# Shaping a minibinder for a TetR family regulator

The target is a transcriptional regulator of the TetR family.

Target sequence: MSPAAPPPEQREDRAPRLRPEARRAQILEAARRVLEADPHRDLSVELVAAEAKVSPALLFHYFGSKKNFQYAVIEAAASELMLRTAPDLSLPPDEQLEAGIRAFVRAVLEAPQLYRATLAMSAAGDPAVRALHSELRQVFSRWVIDALAQLGVEPTPKVELVCHGWQGYVEQILLTWIGNPAVSAEELEELCERSLSAVLTTL

Starting minibinder: SDELYEEFEEEFNKAYEEGYAAFKKKVAESSDDPDGLPTEEQKLEFYAKMAKMEDVAWEEVLAGGDIKEVLRRHLKKL

Here is the predicted structure of the unmutated complex.
């Protein structure tokens, strides 16, 4: 204790309540690990709290309810996915697409069960997860369409349909691979990259 | 400080386990089945109650309260 120190000099002795944010992130990471270890189970407040080495009460402090907690896990994953797949505008447009698709596949494969659970909840009609899934598809479609426009493909309604359908194609390929990885991860990335060129031939 | 919060969190986790044990006993005593376990709804309500207690207890510790004494007092109110 520095009894003679002025208040401004004491700021460095005491961490602000910013520790609650680090703990929140720790709990979300624990949720990812729990889900990846046992994908067929509802995300248990008790199991995640134990994995994070916190009480269930502390988990509720950060998230408020089990429903809010489940959504926060999915939202955090979606935000990370968008961050990692955002286009590198310093690249030529075709290279932006290739790099973005590769980054997307790699990000999914780092937490494949969370990806599967998210798509399953969307398909089952959870309104918040469906809205988030739709938002992600719109963001990714916009990135693809913008890059294609720079390559001379006019952004028509038909192009929008093809790009939206292509995302469904990629999602299904990834889901199928996660359930039975019959090809290497590298082959999967190449398949997803080539699939865009393939669907564009329908224009 | 970091050390104070960590000490509080450690003691709160102990208080939580004690509180949960008492909660389970109350549920079993009020059930037709003496081995009856808390329902999901009952557990979630208990978690919310303990989260509120944690917030109040932490503020009292920041104001100078002794960690163990503060937590024991709040736990008895449950």
């Amino acid at each position: 204790m520095s009894p003679a120190a002025p208040p401004p000099e004491q700021r460095e002795d005491r961490a602000p309540r910013l520790r609650p944010e680090a703990r929140r992130a720790q709990i979300l990471e624990a949720a990812r690990r729990v889900l990846e270890a046992d994908p067929h189970r509802d995300l248990s407040v008790e199991l995640v709290a134990a994995e994070a080495k916190v009480s269930p009460a502390l988990l509720f402090h950060y998230f408020g309810s089990k429903k809010n907690f489940q959504y926060a896990v999915i939202e955090a994953a979606a935000s990370e996915l968008m961050l990692r797949t955002a286009p590198d505008l310093s690249l030529p447009p075709d290279e932006q697409l290739e790099a973005g698709i590769r980054a997307f596949v790699r990000a999914v494969l780092e937490a494949p069960q969370l990806y599967r659970a998210t798509l399953a909840m969307s398909a089952a009609g959870d309104p918040a997860v469906r809205a988030l899934h739709s938002e992600l598809r719109q963001v990714f479609s916009r990135w693809v369409i913008d890059a294609l426009a720079q390559l001379g493909v006019e952004p028509t309604p038909k192009v929008e349909l093809v790009c939206h359908g292509w995302q469904g194609y990629v999602e299904q390929i990834l889901l199928t691979w996660i359930g039975n990885p019959a090809v290497s991860a590298e082959e999967l990335e190449e398949l997803c990259e080539r699939s865009l060129s393939a669907v564009l031939t329908t224009l | 400080s970091d050390e104070l919060y960590e000490e509080f969190e450690e003691e709160f986790n102990k208080a939580y386990e004690e509180g949960y044990a008492a909660f389970k006993k109350k549920v079993a005593e009020s059930s037709d089945d003496p081995d009856g376990l808390p329902t999901e709804e009952q557990k979630l309500e208990f978690y919310a109650k303990m989260a509120k207690m944690e917030d109040v207890a932490w503020e009292e510790v920041l104001a100078g309260g002794d960690i163990k004494e503060v937590l024991r007092r709040h736990l008895k109110k449950l």

All structures and outcomes here are computed rather than measured, with each effect judged by how a predicted interface rates.

## Along helix 2

Problem: What do E59L and L62I, both on the binder's helix 2, do to the starting design?

Solution: They are predicted to diminish binding. Binder E59 starts out in a salt bridge with target R17, while L62 only grazes target R14 and R17. Leucine cannot pair with a charge, which may explain the loss, but the candidate cannot be placed reliably on the target.

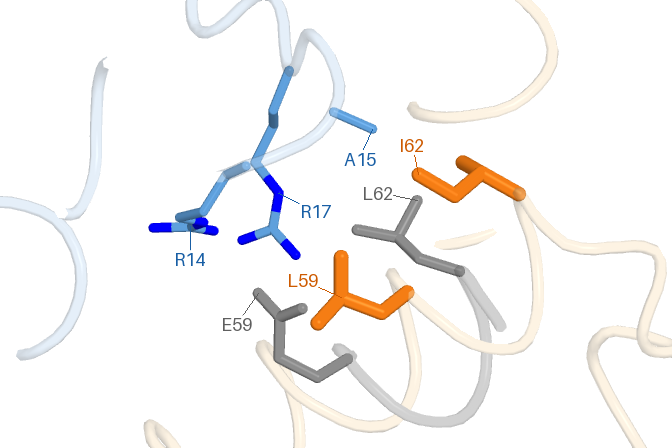
E59L and L62I near target R14, A15 and R17, with old side chains in gray, new ones in orange and target residues in blue. The close-ups each come from a single predicted structure, whose polar contacts are dashed; a bond that most other predictions lack is treated as absent in the text.

Problem: How does N13E on helix 1 fare together with L44K on helix 2?

Solution: Predicted affinity decreases sharply. Binder N13 hardly reaches target S55, whereas L44 rests against target F60 and K66. A lysine there would put positive charge beside K66, a plausible cause, though there is no dependable pose to check.

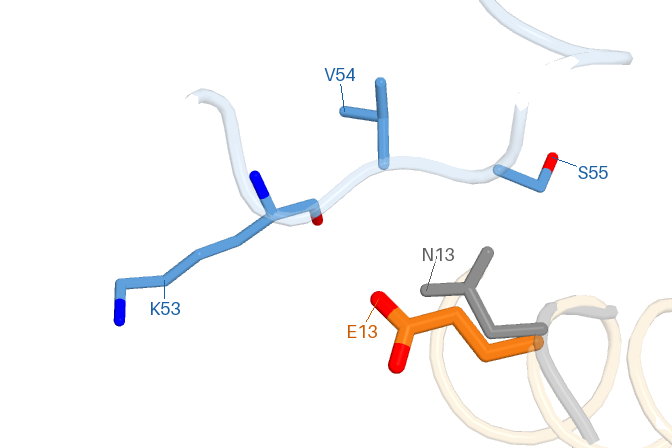
N13E, overlaid on the earlier design's pose, with target K53, V54 and S55.

Problem: What happens when helix 2 takes the neighboring swaps M53F and E54F?

Solution: The modelled interface improves, and both swaps are carried forward. Binder E54 only skims target L58 and H61, but F54 packs against target A57. Position 53 makes no lasting contact either way. As the binder shifts, its Y5 takes over from E9 against target L58, and its F12 leaves target A57. A ring probably suits this largely nonpolar patch better than a carboxylate, although F53 may contribute indirectly.

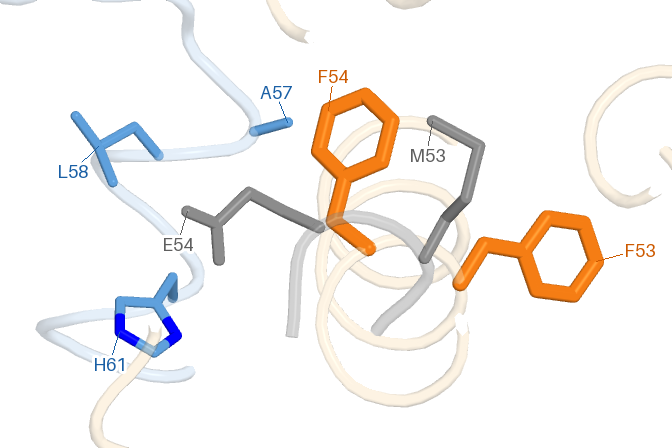
M53F and E54F with target A57, L58 and H61.

Problem: How do S1M, at the binder's N-terminus, and L44E compare with the best design so far?

Solution: They bring a predicted loss. The pose moves, with binder M1 reaching target H61 and binder E6 hydrogen bonding to the backbone of target L18. E44 still lies against target F60 and K66, but the salt bridge from binder E40 to K66 disappears, which may outweigh the additions.

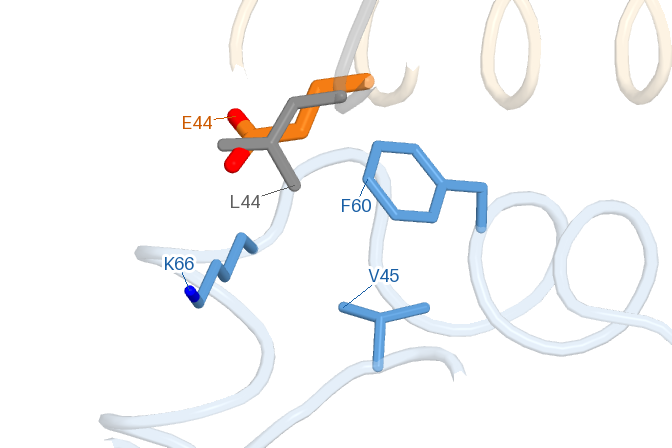
L44E beside target V45, F60 and K66.

## Around target S55 and A57

Problem: Where do N13T and F54Y take the design?

Solution: Predicted affinity stays about level, and neither swap is kept. The pose shifts and binder position 13 gives up its faint contact with target S55, while Y54 meets target A57 as phenylalanine does. The site seems to tolerate a hydroxyl on the ring.

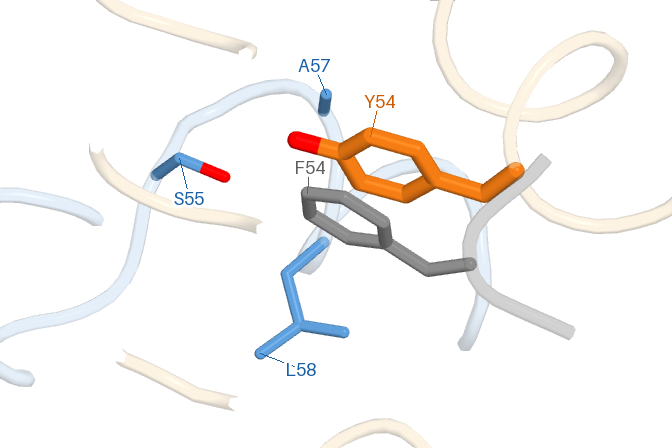
F54Y with target S55, A57 and L58.

Problem: What comes of N13S and Y16E, about a turn apart on helix 1?

Solution: The pair is predicted to boost binding and joins the best design so far. Binder Y16 lies across target S55, P56 and A57; E16 keeps the A57 packing and hydrogen bonds to S55 and the A57 backbone. A carboxylate may suit this spot because the start of a helix exposes backbone NH groups. S13, like asparagine, only brushes S55.

The binder also resettles. Its Y5 trades target L58 for a hydrogen bond to target Y62, its E6 pairs with target R19, and its E9 returns to L58, while helix 2 sheds some packing. Any of these changes could contribute.

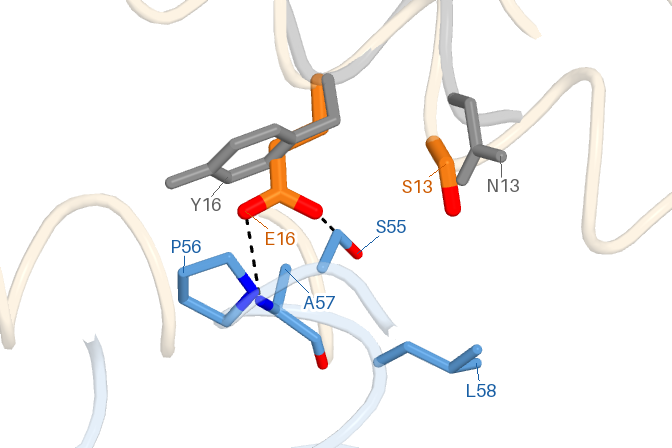
Y16E and N13S with target S55, P56, A57 and L58.

## The target's F60 face and its charged surroundings

Problem: What is the effect of L44F and L62Q on helix 2?

Solution: The modelled interface deteriorates badly. Binder L44 now sits against target V45 and F60, whereas F44 meets F60 and K66. Binder E40 loses its salt bridge to K66, and binder A48 comes away from F60. Q62 adds only a glancing contact with target A15. The bulkier ring may be displacing its neighbors.

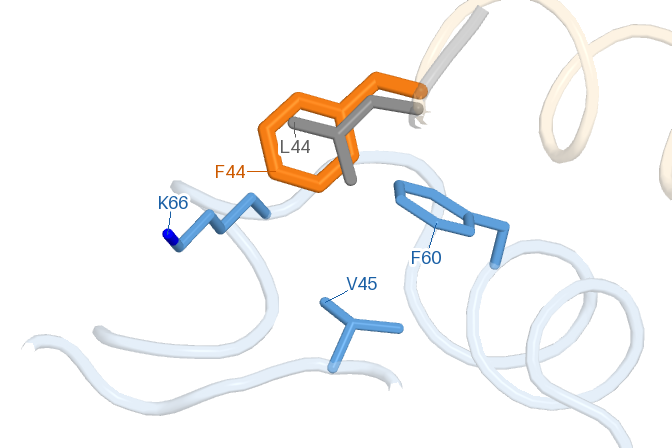
L44F among target V45, F60 and K66.

Problem: How does the design respond to E9T on helix 1 and A51V on helix 2?

Solution: The result is a large predicted loss. Binder E9 forms a salt bridge with target R23, leans on target L58 and hydrogen bonds to target Y62; the short, neutral threonine does none of this. V51 retains alanine's contacts with target F60 and H61, but the pose changes. Binder Y47 loses packing against target E46 and A57, although binder D55 gains a hydrogen bond to H61. Either swap could be responsible.

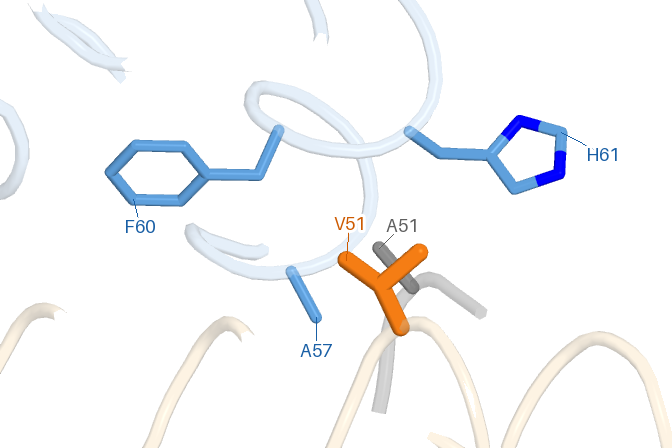
A51V facing target A57, F60 and H61.

Problem: What about A48D and E59Y, both on helix 2?

Solution: Predicted binding is essentially unchanged, so the candidate is set aside. Binder D48 touches target F60 as alanine does, suggesting room for a small charged group. Position 59 no longer engages the target, and tyrosine does not change that. New contacts, including a salt bridge from binder D2 to target R19, yield no net benefit.

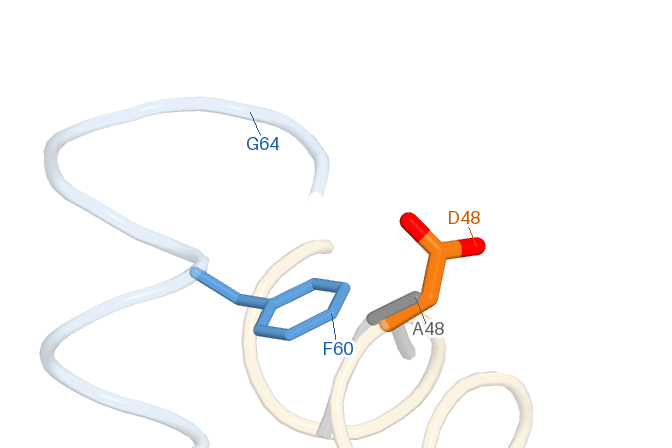
A48D next to target F60 and G64.

Problem: What follows from S13P on helix 1 and K43I on helix 2?

Solution: They are expected to hurt a great deal. Isoleucine cannot supply binder K43's salt bridge to target E46. Binder S13 has little contact with target S55 to lose, but proline tends to disrupt a helix. Both explanations remain inferences, since no trustworthy pose emerges.

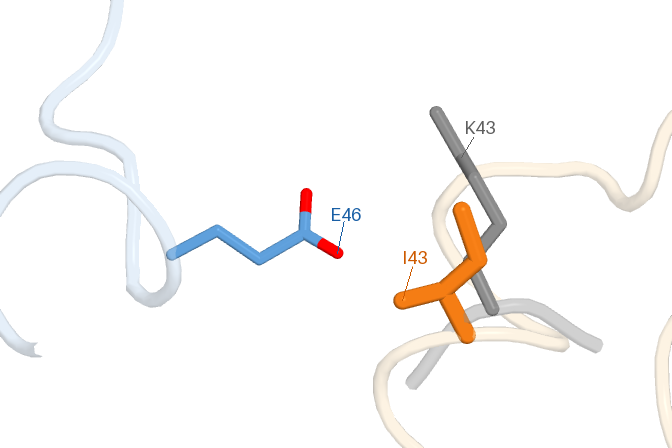
K43I opposite target E46.

Problem: How does L44E fare when paired with D2E on helix 1?

Solution: The modelled interface holds steady, and the swaps are not adopted. Binder position 2 merely moves its light touch from target A15 to R19. E44 packs against target F60 and K66 instead of V45 and F60, while binder E40 loses K66 and binder A48 loses F60. Unlike in the earlier L44E candidate, E44 forms its own salt bridge with K66, which may compensate.

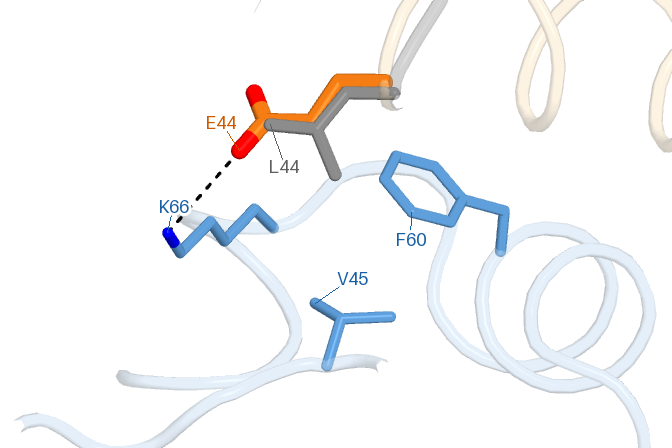
L44E with target V45, F60 and K66.

Problem: What if a glutamate moves along helix 1, through E9S and S13E?

Solution: Predicted affinity decreases. In a shifted pose, binder E13 does more than serine, packing against target S55 and L58 and hydrogen bonding to the S55 backbone. S9, however, abandons target R23, L58 and Y62. The new contacts apparently cannot replace the old ones.

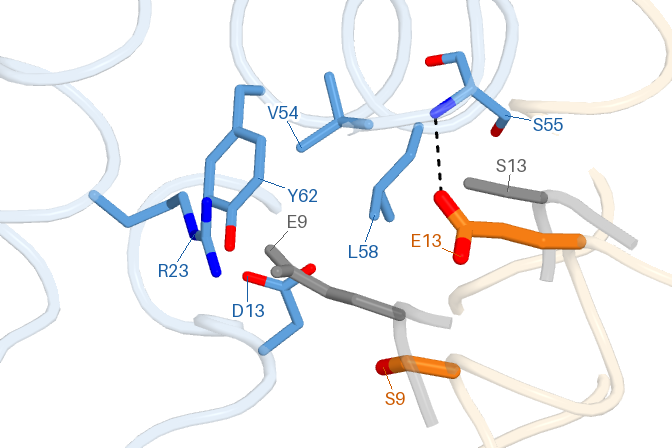
E9S and S13E with target D13, R23, V54, S55, L58 and Y62.

Problem: What happens when helix 2 takes larger side chains through A48F and A51M?

Solution: The candidate is predicted to diminish binding greatly. Binder A48 rests on target F60, yet F48 finds no stable partner. M51 stays against target F60 and H61, while binder L44 loses target V45 and binder Y47 loses target A57. Extra bulk may keep the helix from seating closely.

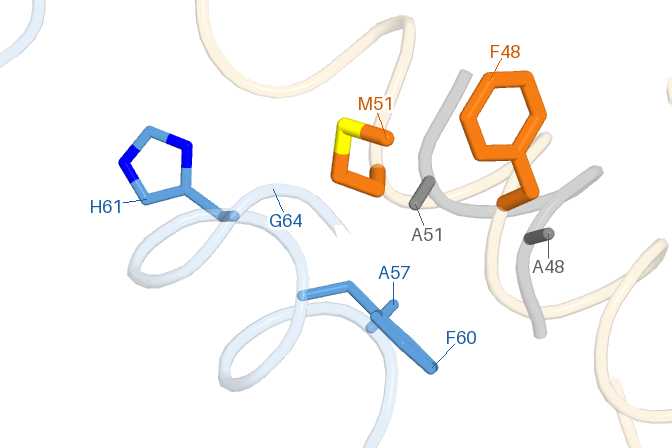
A48F and A51M with target A57, F60, H61 and G64.

## Helix 1 and its partners

Problem: How do the chemically conservative swaps L4M and E9D play out?

Solution: Predicted affinity decreases steeply. Binder position 4 has no regular target contact before or after. D9 keeps glutamate's charge but is one carbon shorter, and scarcely reaches target R23 and L58. Binder Y5 also loses its hydrogen bond to target Y62, and binder E6 its salt bridge to target R19. This suggests that position 9 needs reach as well as charge.

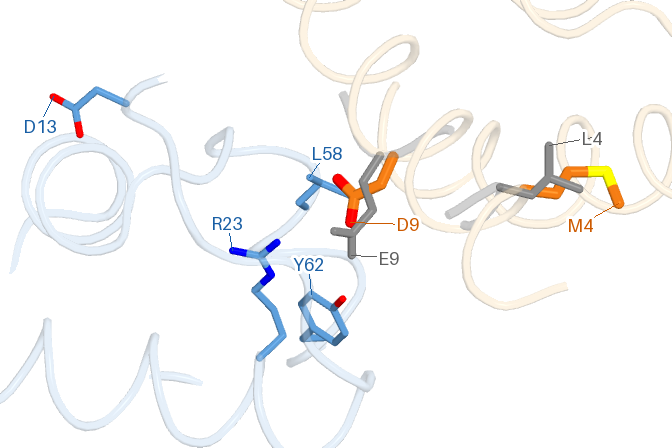
E9D and L4M with target D13, R23, L58 and Y62.

Problem: What do E6Q on helix 1 and L44I on helix 2 do together?

Solution: The modelled interface deteriorates. Neutral Q6 exchanges the salt bridge to target R19 for packing against target R17. I44 keeps target F60 but not V45, and in the altered pose binder E40 and A48 let go of target K66 and F60, respectively. Lost charge pairing and isoleucine's branching near the backbone are both possible causes.

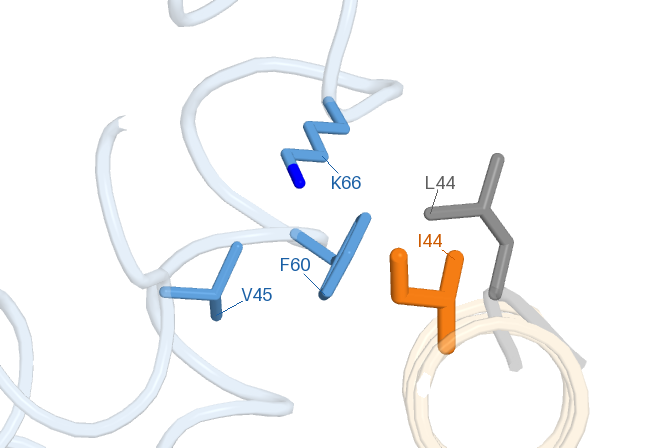
L44I near target V45, F60 and K66.

Problem: What results from E16Y, which restores the original tyrosine, plus D66E in a binder loop?

Solution: There is a predicted gain, and both swaps are kept. Y16 gives up glutamate's hydrogen bonds to cover target S55, P56 and A57. As the pose adjusts, binder S13 hydrogen bonds to S55, binder F12 meets target L58, and binder L44 moves from target V45 to K66. Position 66 has no steady contact with the target.

Both removing and restoring tyrosine thus accompany predicted gains. Perhaps the ring works better beside S13 than beside the original N13, but no candidate separates that idea from an indirect effect of D66E.

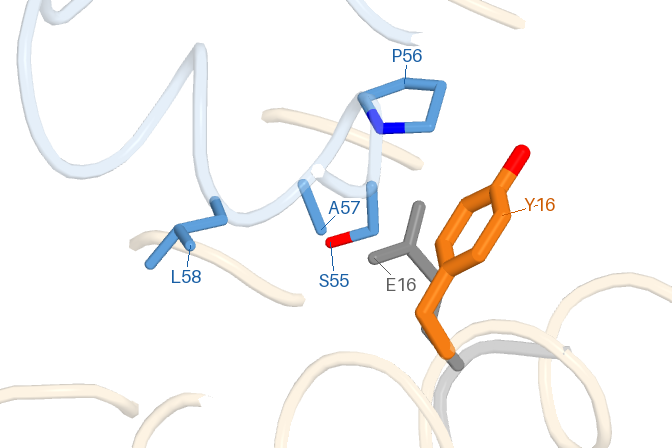
E16Y with target S55, P56, A57 and L58.

## Against target F60 and H61

Problem: How do E3F on helix 1 and A51T compare with the best design so far?

Solution: They are expected to hurt severely. Binder E3 has no consistent target partner, while A51 nestles against target F60 and H61. Threonine's branched, polar side chain may fit poorly there, though the predicted placement is too uncertain to show it.

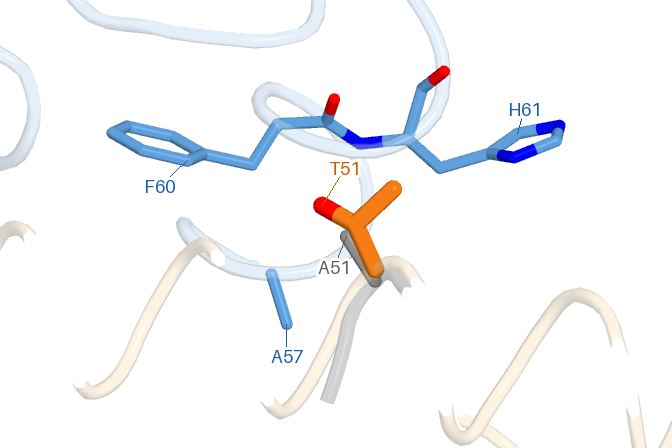
A51T, overlaid on the earlier design's pose, with target A57, F60 and H61.

Problem: What do K43Y and A51H do on helix 2?

Solution: The predicted loss is large, and the binder has no clear placement. Tyrosine removes the charge that pairs with target E46, and histidine puts a ring where a methyl group meets target F60 and H61. Either change could account for the result.

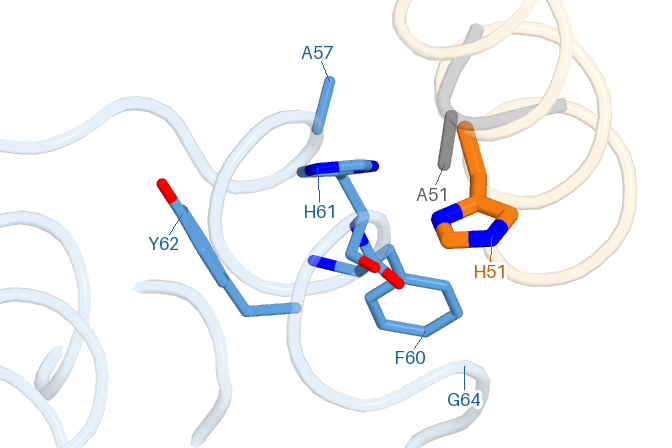
A51H, overlaid on the earlier design's pose, with target A57, F60, H61, Y62 and G64.

## The whole interface

The best design overall carries N13S, M53F, E54F and D66E. Its interface is modelled with confidence, and its predicted binding is far better than the starting design's.

Final sequence: SDELYEEFEEEFSKAYEEGYAAFKKKVAESSDDPDGLPTEEQKLEFYAKMAKFFDVAWEEVLAGGEIKEVLRRHLKKL

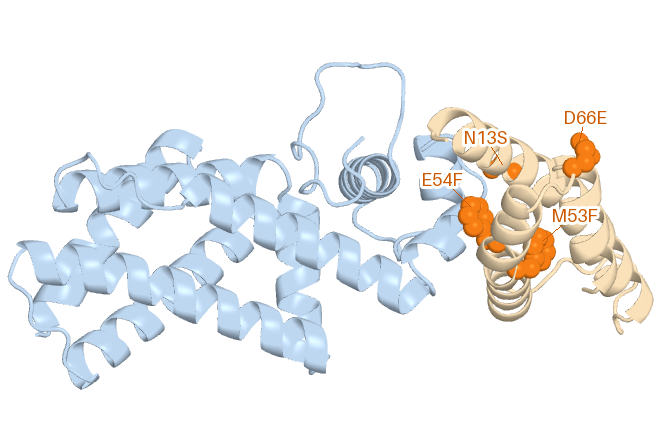
The final complex, with the target in pale blue, the binder in pale orange and side chains that differ from the start as orange spheres.

On the binder's helix 1, the predictions favor glutamate at position 9, long enough to reach target R23 and Y62, with binder Y5 also hydrogen bonding to Y62. Along target S55 to L58, they favor a small hydrogen-bonding serine at 13 and aromatic rings at 12 and 16, although glutamate is also workable at 16.

On helix 2, they favor an aromatic ring at 54 near target L58 and H61, and a close fit of binder L44, Y47, A48 and A51 around target F60. Complementary charges border this patch: binder K43 for target E46, and a binder glutamate at 40, or alternatively 44, for target K66.

Because the swaps come in pairs, recurring patterns are the best guide to what to avoid. Every candidate that shortens E9, enlarges A51, removes the charge of K43 or leaves target K66 without an acidic partner is predicted to diminish binding.